# Reading a minibinder's interface with 8-oxo-dGTP diphosphatase

The surface covered by this 77-residue minibinder lay near the C-terminal end of the target sequence, an 8-oxo-dGTP diphosphatase from Bacillota. It ran from a helix, through a loop and along a β-strand, into a trailing loop. All the structures and binding outcomes described here were computed, and none was measured.

Target sequence: MKRTSLIELTNMCRITNDNGEVLVEDRVKQDWPGITFPGGHVESGESLNDSMIREIKEETGLTIYEPKLCGVCNFLRGAERLIVLLYETSKFFGQIKSSNEGKIFWVKEDQLLNQNITQGFSQIYQVFKNPDISELFCLTIDANGTHY

Starting binder: MKKKPSLKELFEVMVEIAKELKLDKVAVLISKKGDEYLPLDFSEKMIKKAYKKFKEKFPDYTLEDFRELVNGYQPKN

In the starting model, the binder's first strand paired with the target's strand. Binder residues D24, V26, V28, I30 and K32 made a ladder of backbone hydrogen bonds running from target I141 back to D132, while binder L29 rested against target Q126, I133 and L136. Each mutant was built from, and compared with, the best design so far, called the baseline.

## 1. K4E and K25E

Think of K4E with K25E as a neutral pair of swaps for predicted binding. Binder position 4, in a loop, had no lasting contact with the target in either form. On the first strand, E25 lay against target C138 as K25 had, which suggested that this contact relied on the side chain's carbon stem more than its charge. The starting design remained the baseline.

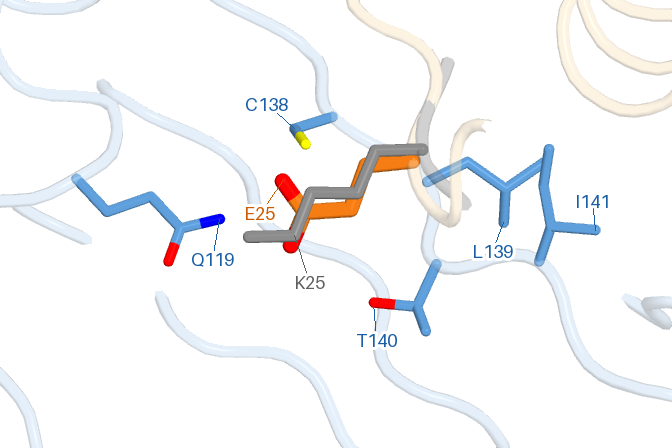
K25E near target C138, L139 and T140, with the old side chain in gray, the new one in orange and target residues in blue. The close-ups each come from a single predicted structure, whose polar contacts are dashed; the text follows the consensus of the predictions, so the two can differ.

## 2. Y73E

In mutant Y73E, predicted binding was preserved. Y73, on the binder's third helix, had hydrogen-bonded to target N130 and leaned on N130 and I133. The smaller, charged glutamate kept none of these contacts, so they apparently contributed little. The swap was not kept.

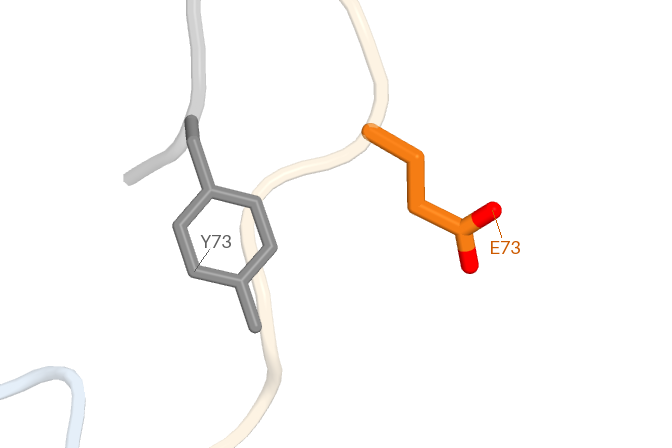
Y73E, with the old binder laid onto the new pose and no target residue close enough to draw.

## 3. V26Y and S31I

The modelled outcome of V26Y with S31I was a strongly destabilized complex, and both swaps were dropped. On the binder's first strand, V26 had shared a backbone hydrogen bond with target L139, and S31 had only grazed D132, I133 and S134. The mutant could not be placed reliably on the target. Extra bulk may have disturbed the strand pairing, but either swap could have been responsible.

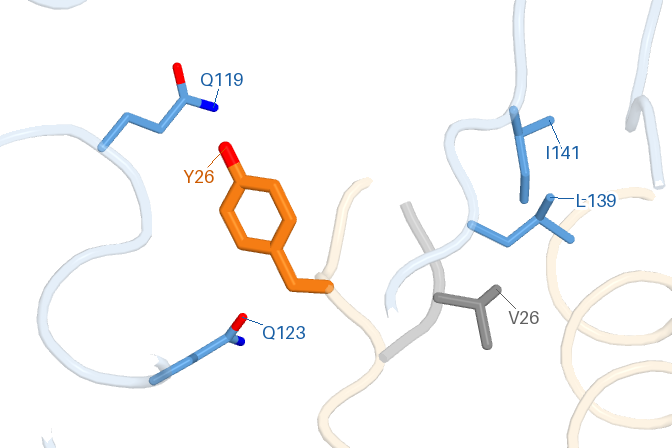
V26Y laid onto the earlier design's pose, near target Q119, Q123, L139 and I141.

## 4. Y73W

Y73W amounted to a neutral swap for predicted binding, and the baseline stood. The tryptophan still covered target N130 and I133, as a broad aromatic ring can, but the tyrosine's hydrogen bond to N130 was gone. That bond again looked dispensable.

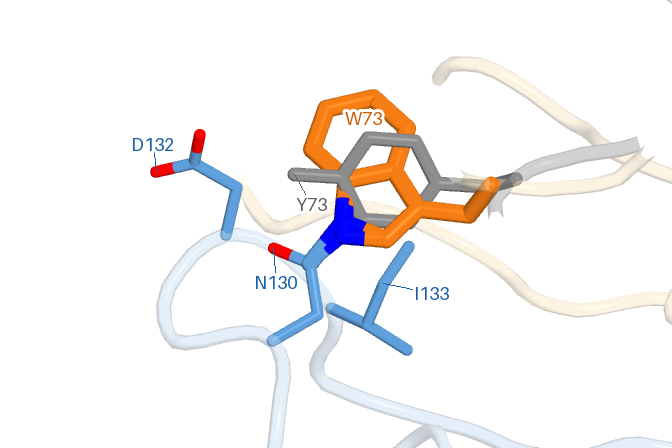
Y73W beside target N130, D132 and I133.

## 5. L23V and V26T

With L23V and V26T, predicted binding was diminished, and neither swap was retained. Binder L23, in the loop before the first strand, had brushed target I141, while V26 had paired with L139. The mutant's position on the target was uncertain, so its contacts could not explain the loss. Threonine resembles valine in shape but, like the earlier tyrosine, adds a hydroxyl, which may suit the nonpolar surroundings poorly. A cost from shortening L23 was also possible.

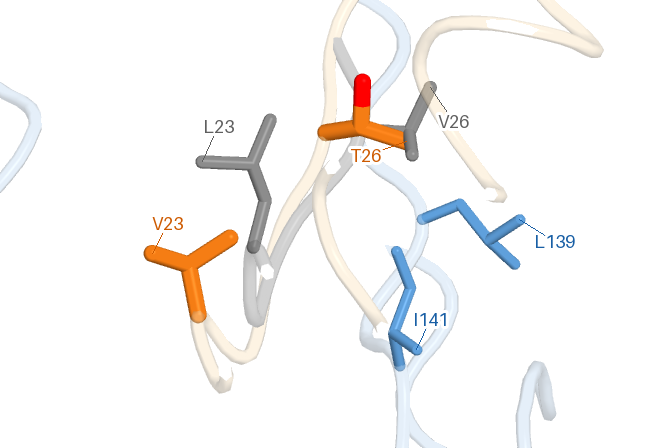
V26T and L23V near target L139 and I141.

## 6. L29A

The computed outcome of L29A was a complex of essentially unchanged stability. On the binder's first strand, leucine had reached target Q126, I133 and L136, whereas alanine reached only I133. Binder P39 picked up a contact with L136, perhaps making up for some of the lost packing. The baseline kept its leucine.

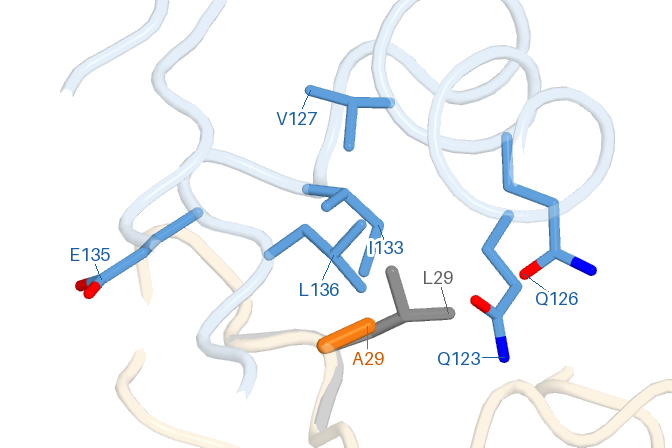
L29A among target Q126, I133 and L136.

## 7. K19Q

Think of K19Q as neutral for modelled binding. On the binder's first helix, glutamine sat against target G145 just as lysine had, and binder V15 gained a contact with target I141. The positive charge seemed unnecessary in this pose, and the swap was not carried forward.

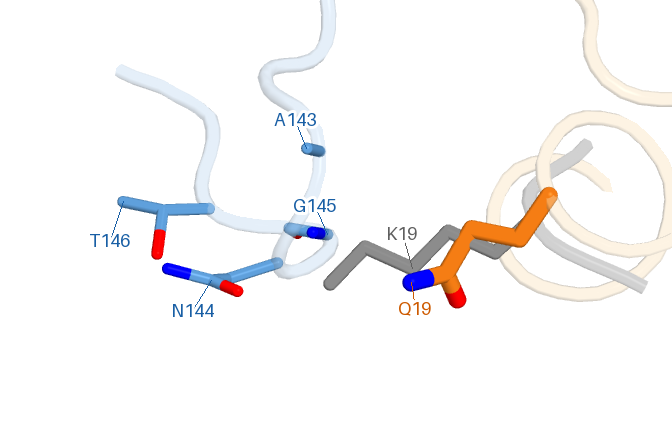
K19Q beside target A143, N144, G145 and T146.

## 8. V28L and L29V

The mutant carrying V28L and L29V preserved predicted binding, leaving the baseline in place. Binder L28 held the backbone hydrogen bond to target F137 but no longer packed against that residue. V29 kept target I133 and L136 while letting go of Q126. Elsewhere, binder L40 met Q126 and binder S31 gained a backbone hydrogen bond to target S134, so losses and gains may have balanced.

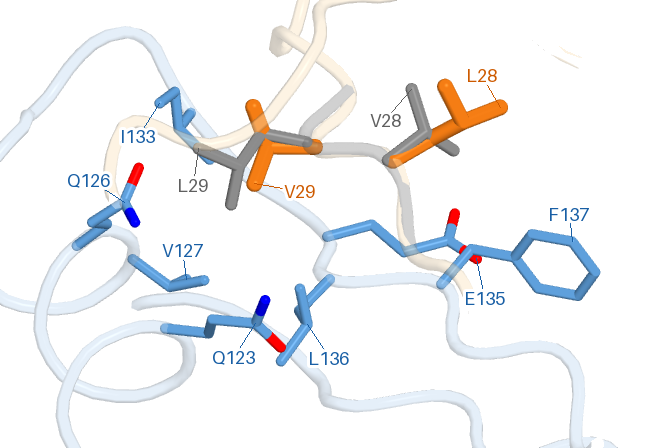
V28L and L29V near target Q126, I133, L136 and F137.

## 9. Y73N and Q74M

Together, Y73N and Q74M left the predicted stability of the complex about the same, and neither was kept. The short asparagine gave up the tyrosine's contacts with target N130 and I133. In the adjoining binder loop, position 74 traded a glancing approach to target N130 for one to Q126. Neither position appeared to bear much load.

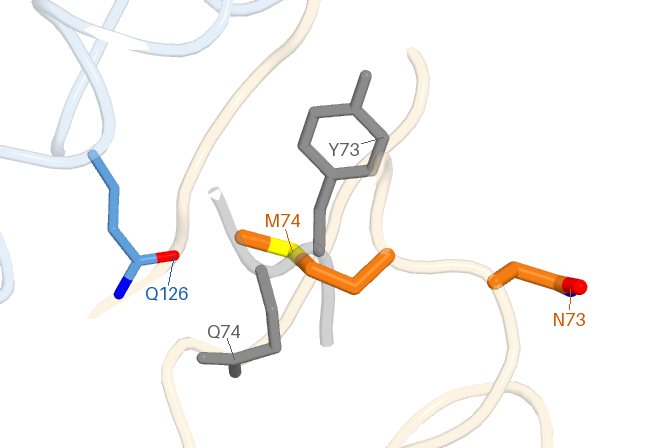
Y73N and Q74M near target Q126, with the old binder laid onto the new pose.

## 10. S31I and P75T

Think of S31I with P75T as a large downgrade to predicted binding. Binder S31 had skimmed target D132, I133 and S134, and P75, in the binder's tail, had skimmed Q126. No dependable pose emerged for the mutant, which was discarded. S31I had now appeared in two large losses with different partners, suggesting that a branched, nonpolar side chain fitted poorly beside this target loop, although it was never tested alone.

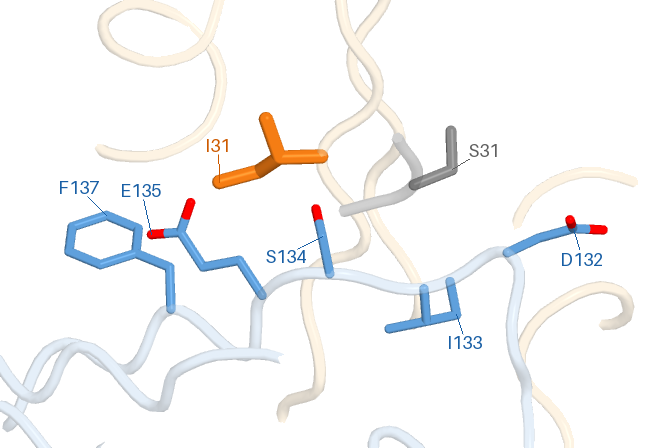
S31I laid onto the earlier design's pose, near target D132, I133, S134 and E135.

## 11. L29H

In mutant L29H, modelled binding held level. Histidine kept the leucine's contacts with target Q126, I133 and L136, and it also touched Q123 and hydrogen-bonded to its backbone. Binder Y37, meanwhile, lost its contact with target I133. A polar ring evidently fitted this partly polar patch, but the added bond brought no net gain and the baseline stayed.

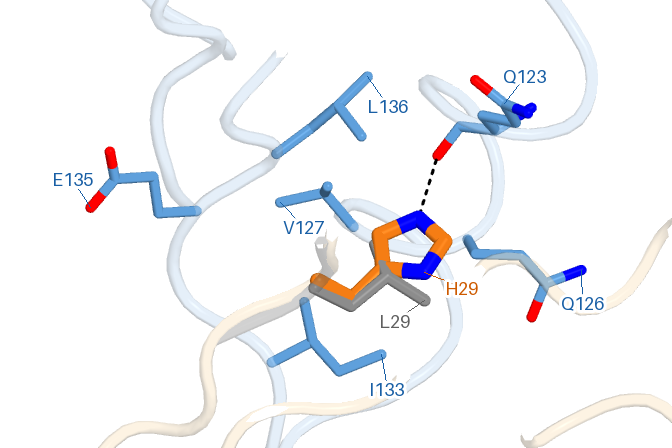
L29H among target Q123, Q126, I133 and L136.

## 12. S31W and K32Y

The predicted outcome of S31W with K32Y was a much less stable complex, so the pair was set aside. Binder K32, in the loop just after the lightly engaged S31, had hydrogen-bonded to the backbone of target P131 and D132. The mutant gave no trustworthy placement. Crowding at position 31 would fit both tryptophan and the earlier isoleucine, though replacing the lysine may also have mattered.

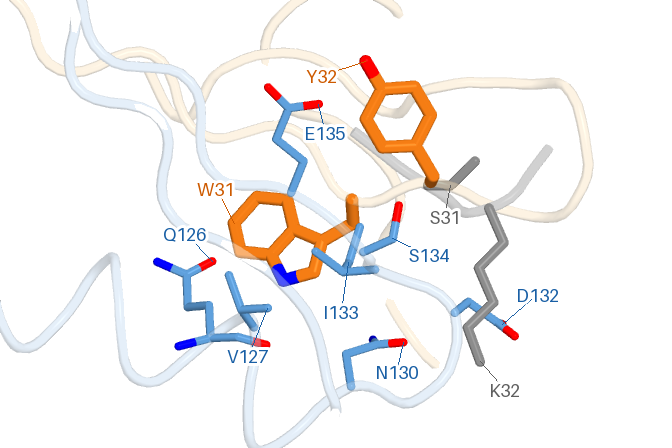
S31W and K32Y laid onto the earlier design's pose, near target N130, D132, I133 and S134.

## 13. A18V and Y73Q

A18V with Y73Q counted as neutral for predicted binding and was not adopted. On the binder's first helix, the larger valine turned a faint touch on target I141 into real packing. Q73 lost the tyrosine's contacts with target N130 and I133. Since losing those had cost little before, the new packing probably added little as well.

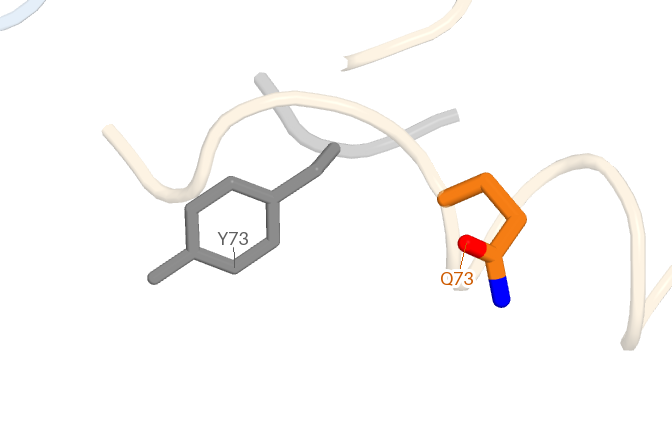
Y73Q, with the old binder laid onto the new pose and no target residue near enough to show.

## 14. E12K

In mutant E12K, predicted binding was enhanced, and this design became the baseline. Position 12, on the binder's first helix, made no persistent target contact as either glutamate or lysine, so contacts did not explain the gain. Reversing the charge might have improved longer-range electrostatics or altered how the helix sat.

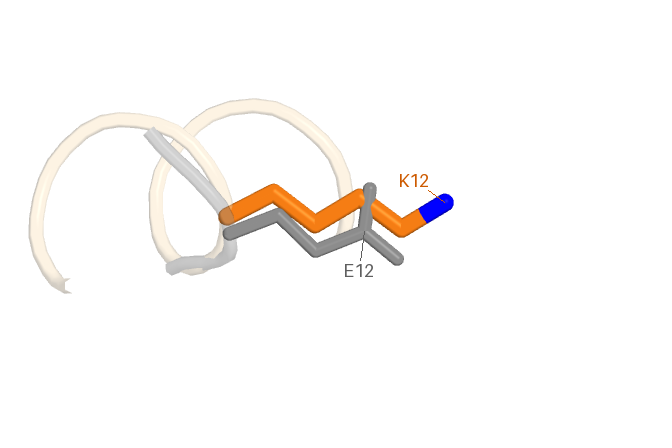
E12K, with no target residue close enough to draw.

## 15. L7F and V28I

The computed outcome of L7F with V28I was a greatly stabilized complex, and both swaps joined E12K in the baseline. In the E12K model, binder V28 had offered only its backbone hydrogen bond to target F137. I28 kept that bond and also packed against F137 and Y148. Isoleucine retains valine's strand-favoring branch and adds a carbon, which plausibly helped it reach these rings. Position 7, on the first helix, had no steady hold on the target before or after.

That helix's contacts shifted too. Binder F11 moved from target F137 to Y148, V15 moved from H147 to T146, and K19 exchanged its contact with G145 for a hydrogen bond to the backbone of A143. F7 may have contributed indirectly, so neither swap could take sole credit.

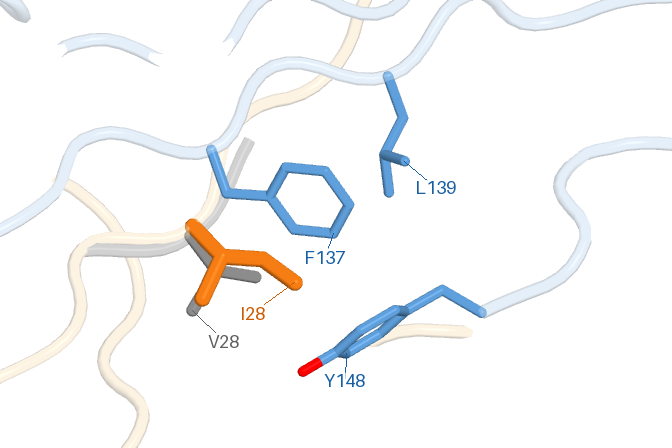
V28I beside target F137, L139 and Y148.

## 16. K25Q and E36F

Think of K25Q with E36F as neutral for predicted binding relative to the new baseline, which stayed as it was. Binder Q25 remained against target C138 and added a hydrogen bond to Q123. On the second strand, F36 lost the glutamate's hydrogen bond and packing with target Y148.

Elsewhere, binder F7 and F11 met target F137, and P39 gained a backbone hydrogen bond to Q123. Binder K19 let go of target I141 and A143, and V26 stopped packing against L139. These exchanges seemed to cancel.

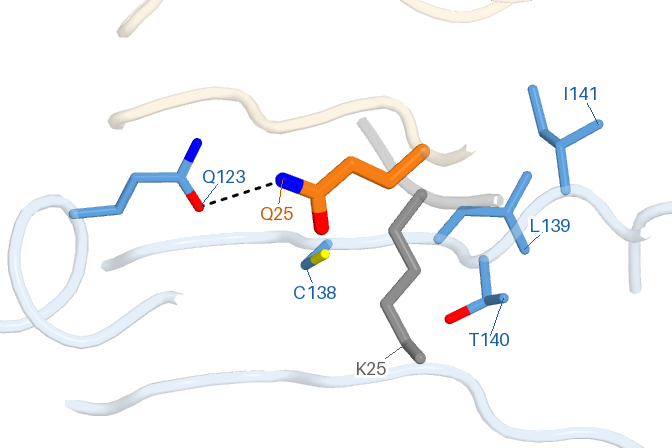
K25Q near target Q123, C138 and T140.

## 17. A27G

With A27G, predicted binding was preserved. Alanine, in the middle of the binder's first strand, had rested on target L136, while glycine made only marginal contact with Q123, L136, F137 and C138. The methyl group appeared expendable, but removing it offered no advantage and the baseline kept it.

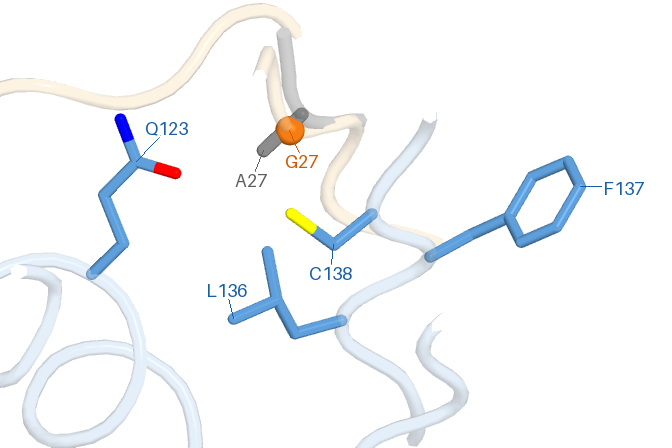
A27G near target Q123, L136, F137 and C138.

## 18. D24E

The modelled outcome of D24E was a sharply destabilized complex, and the swap was rejected. In the loop leading into the binder's first strand, E24 kept the backbone hydrogen bond to target I141. However, binder K19 traded its bond to target A143 for contact with G145, I30 came off F137, and E36 stopped packing against Y148.

Similar losses at K19 and E36 had been tolerated in mutant 16, so the contacts explained the drop only in part. With the charge unchanged, one reasonable inference was that the shorter aspartate supported a loop shape that glutamate could not.

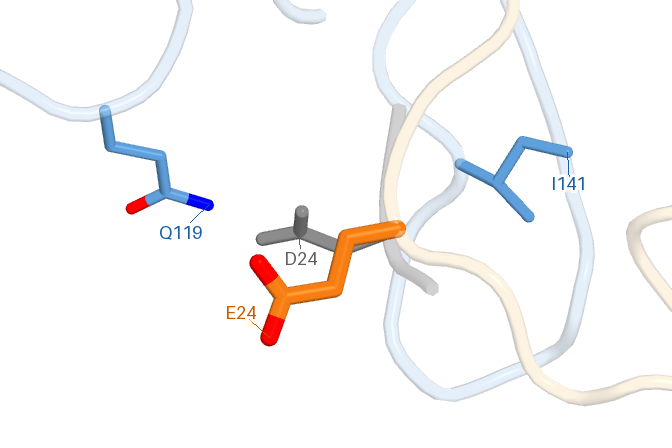
D24E near target Q119 and I141.

## The final design and what the target favored

The best design overall came from mutant 15. It carried L7F, E12K and V28I, and was predicted to bind far better than the starting binder.

Final binder: MKKKPSFKELFKVMVEIAKELKLDKVAILISKKGDEYLPLDFSEKMIKKAYKKFKEKFPDYTLEDFRELVNGYQPKN

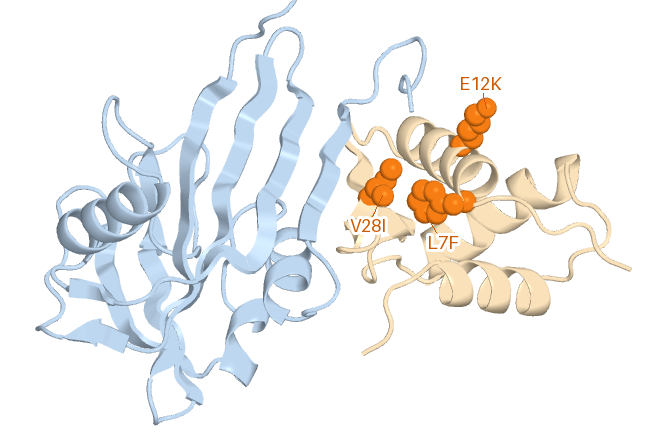
The whole final complex, with the target in pale blue, the binder in pale orange and the side chains that differ from the start as orange spheres.

The predictions favored a binder that paired its backbone with the target's strand and flanking loops through positions 24, 26, 28, 30 and 32. Nonpolar side chains reinforced that pairing, with binder V26 against target L139 and I141, I28 against F137 and Y148, and I30 against E135 and F137. Binder F11, V15 and K19 covered the target's trailing loop. The gains came with lysine at position 12, and with isoleucine at 28 together with phenylalanine at 7.

Binder positions 19, 25, 27, 29 and 73 tolerated the alternatives tried, and extra hydrogen bonds from positions 25 and 29 brought no clear predicted benefit. The models favored keeping the short aspartate at 24 and avoiding even the closely related glutamate. Less certainly, because the evidence came from paired swaps, they favored valine over hydroxyl-bearing residues at 26, and a small serine over bulky side chains at 31.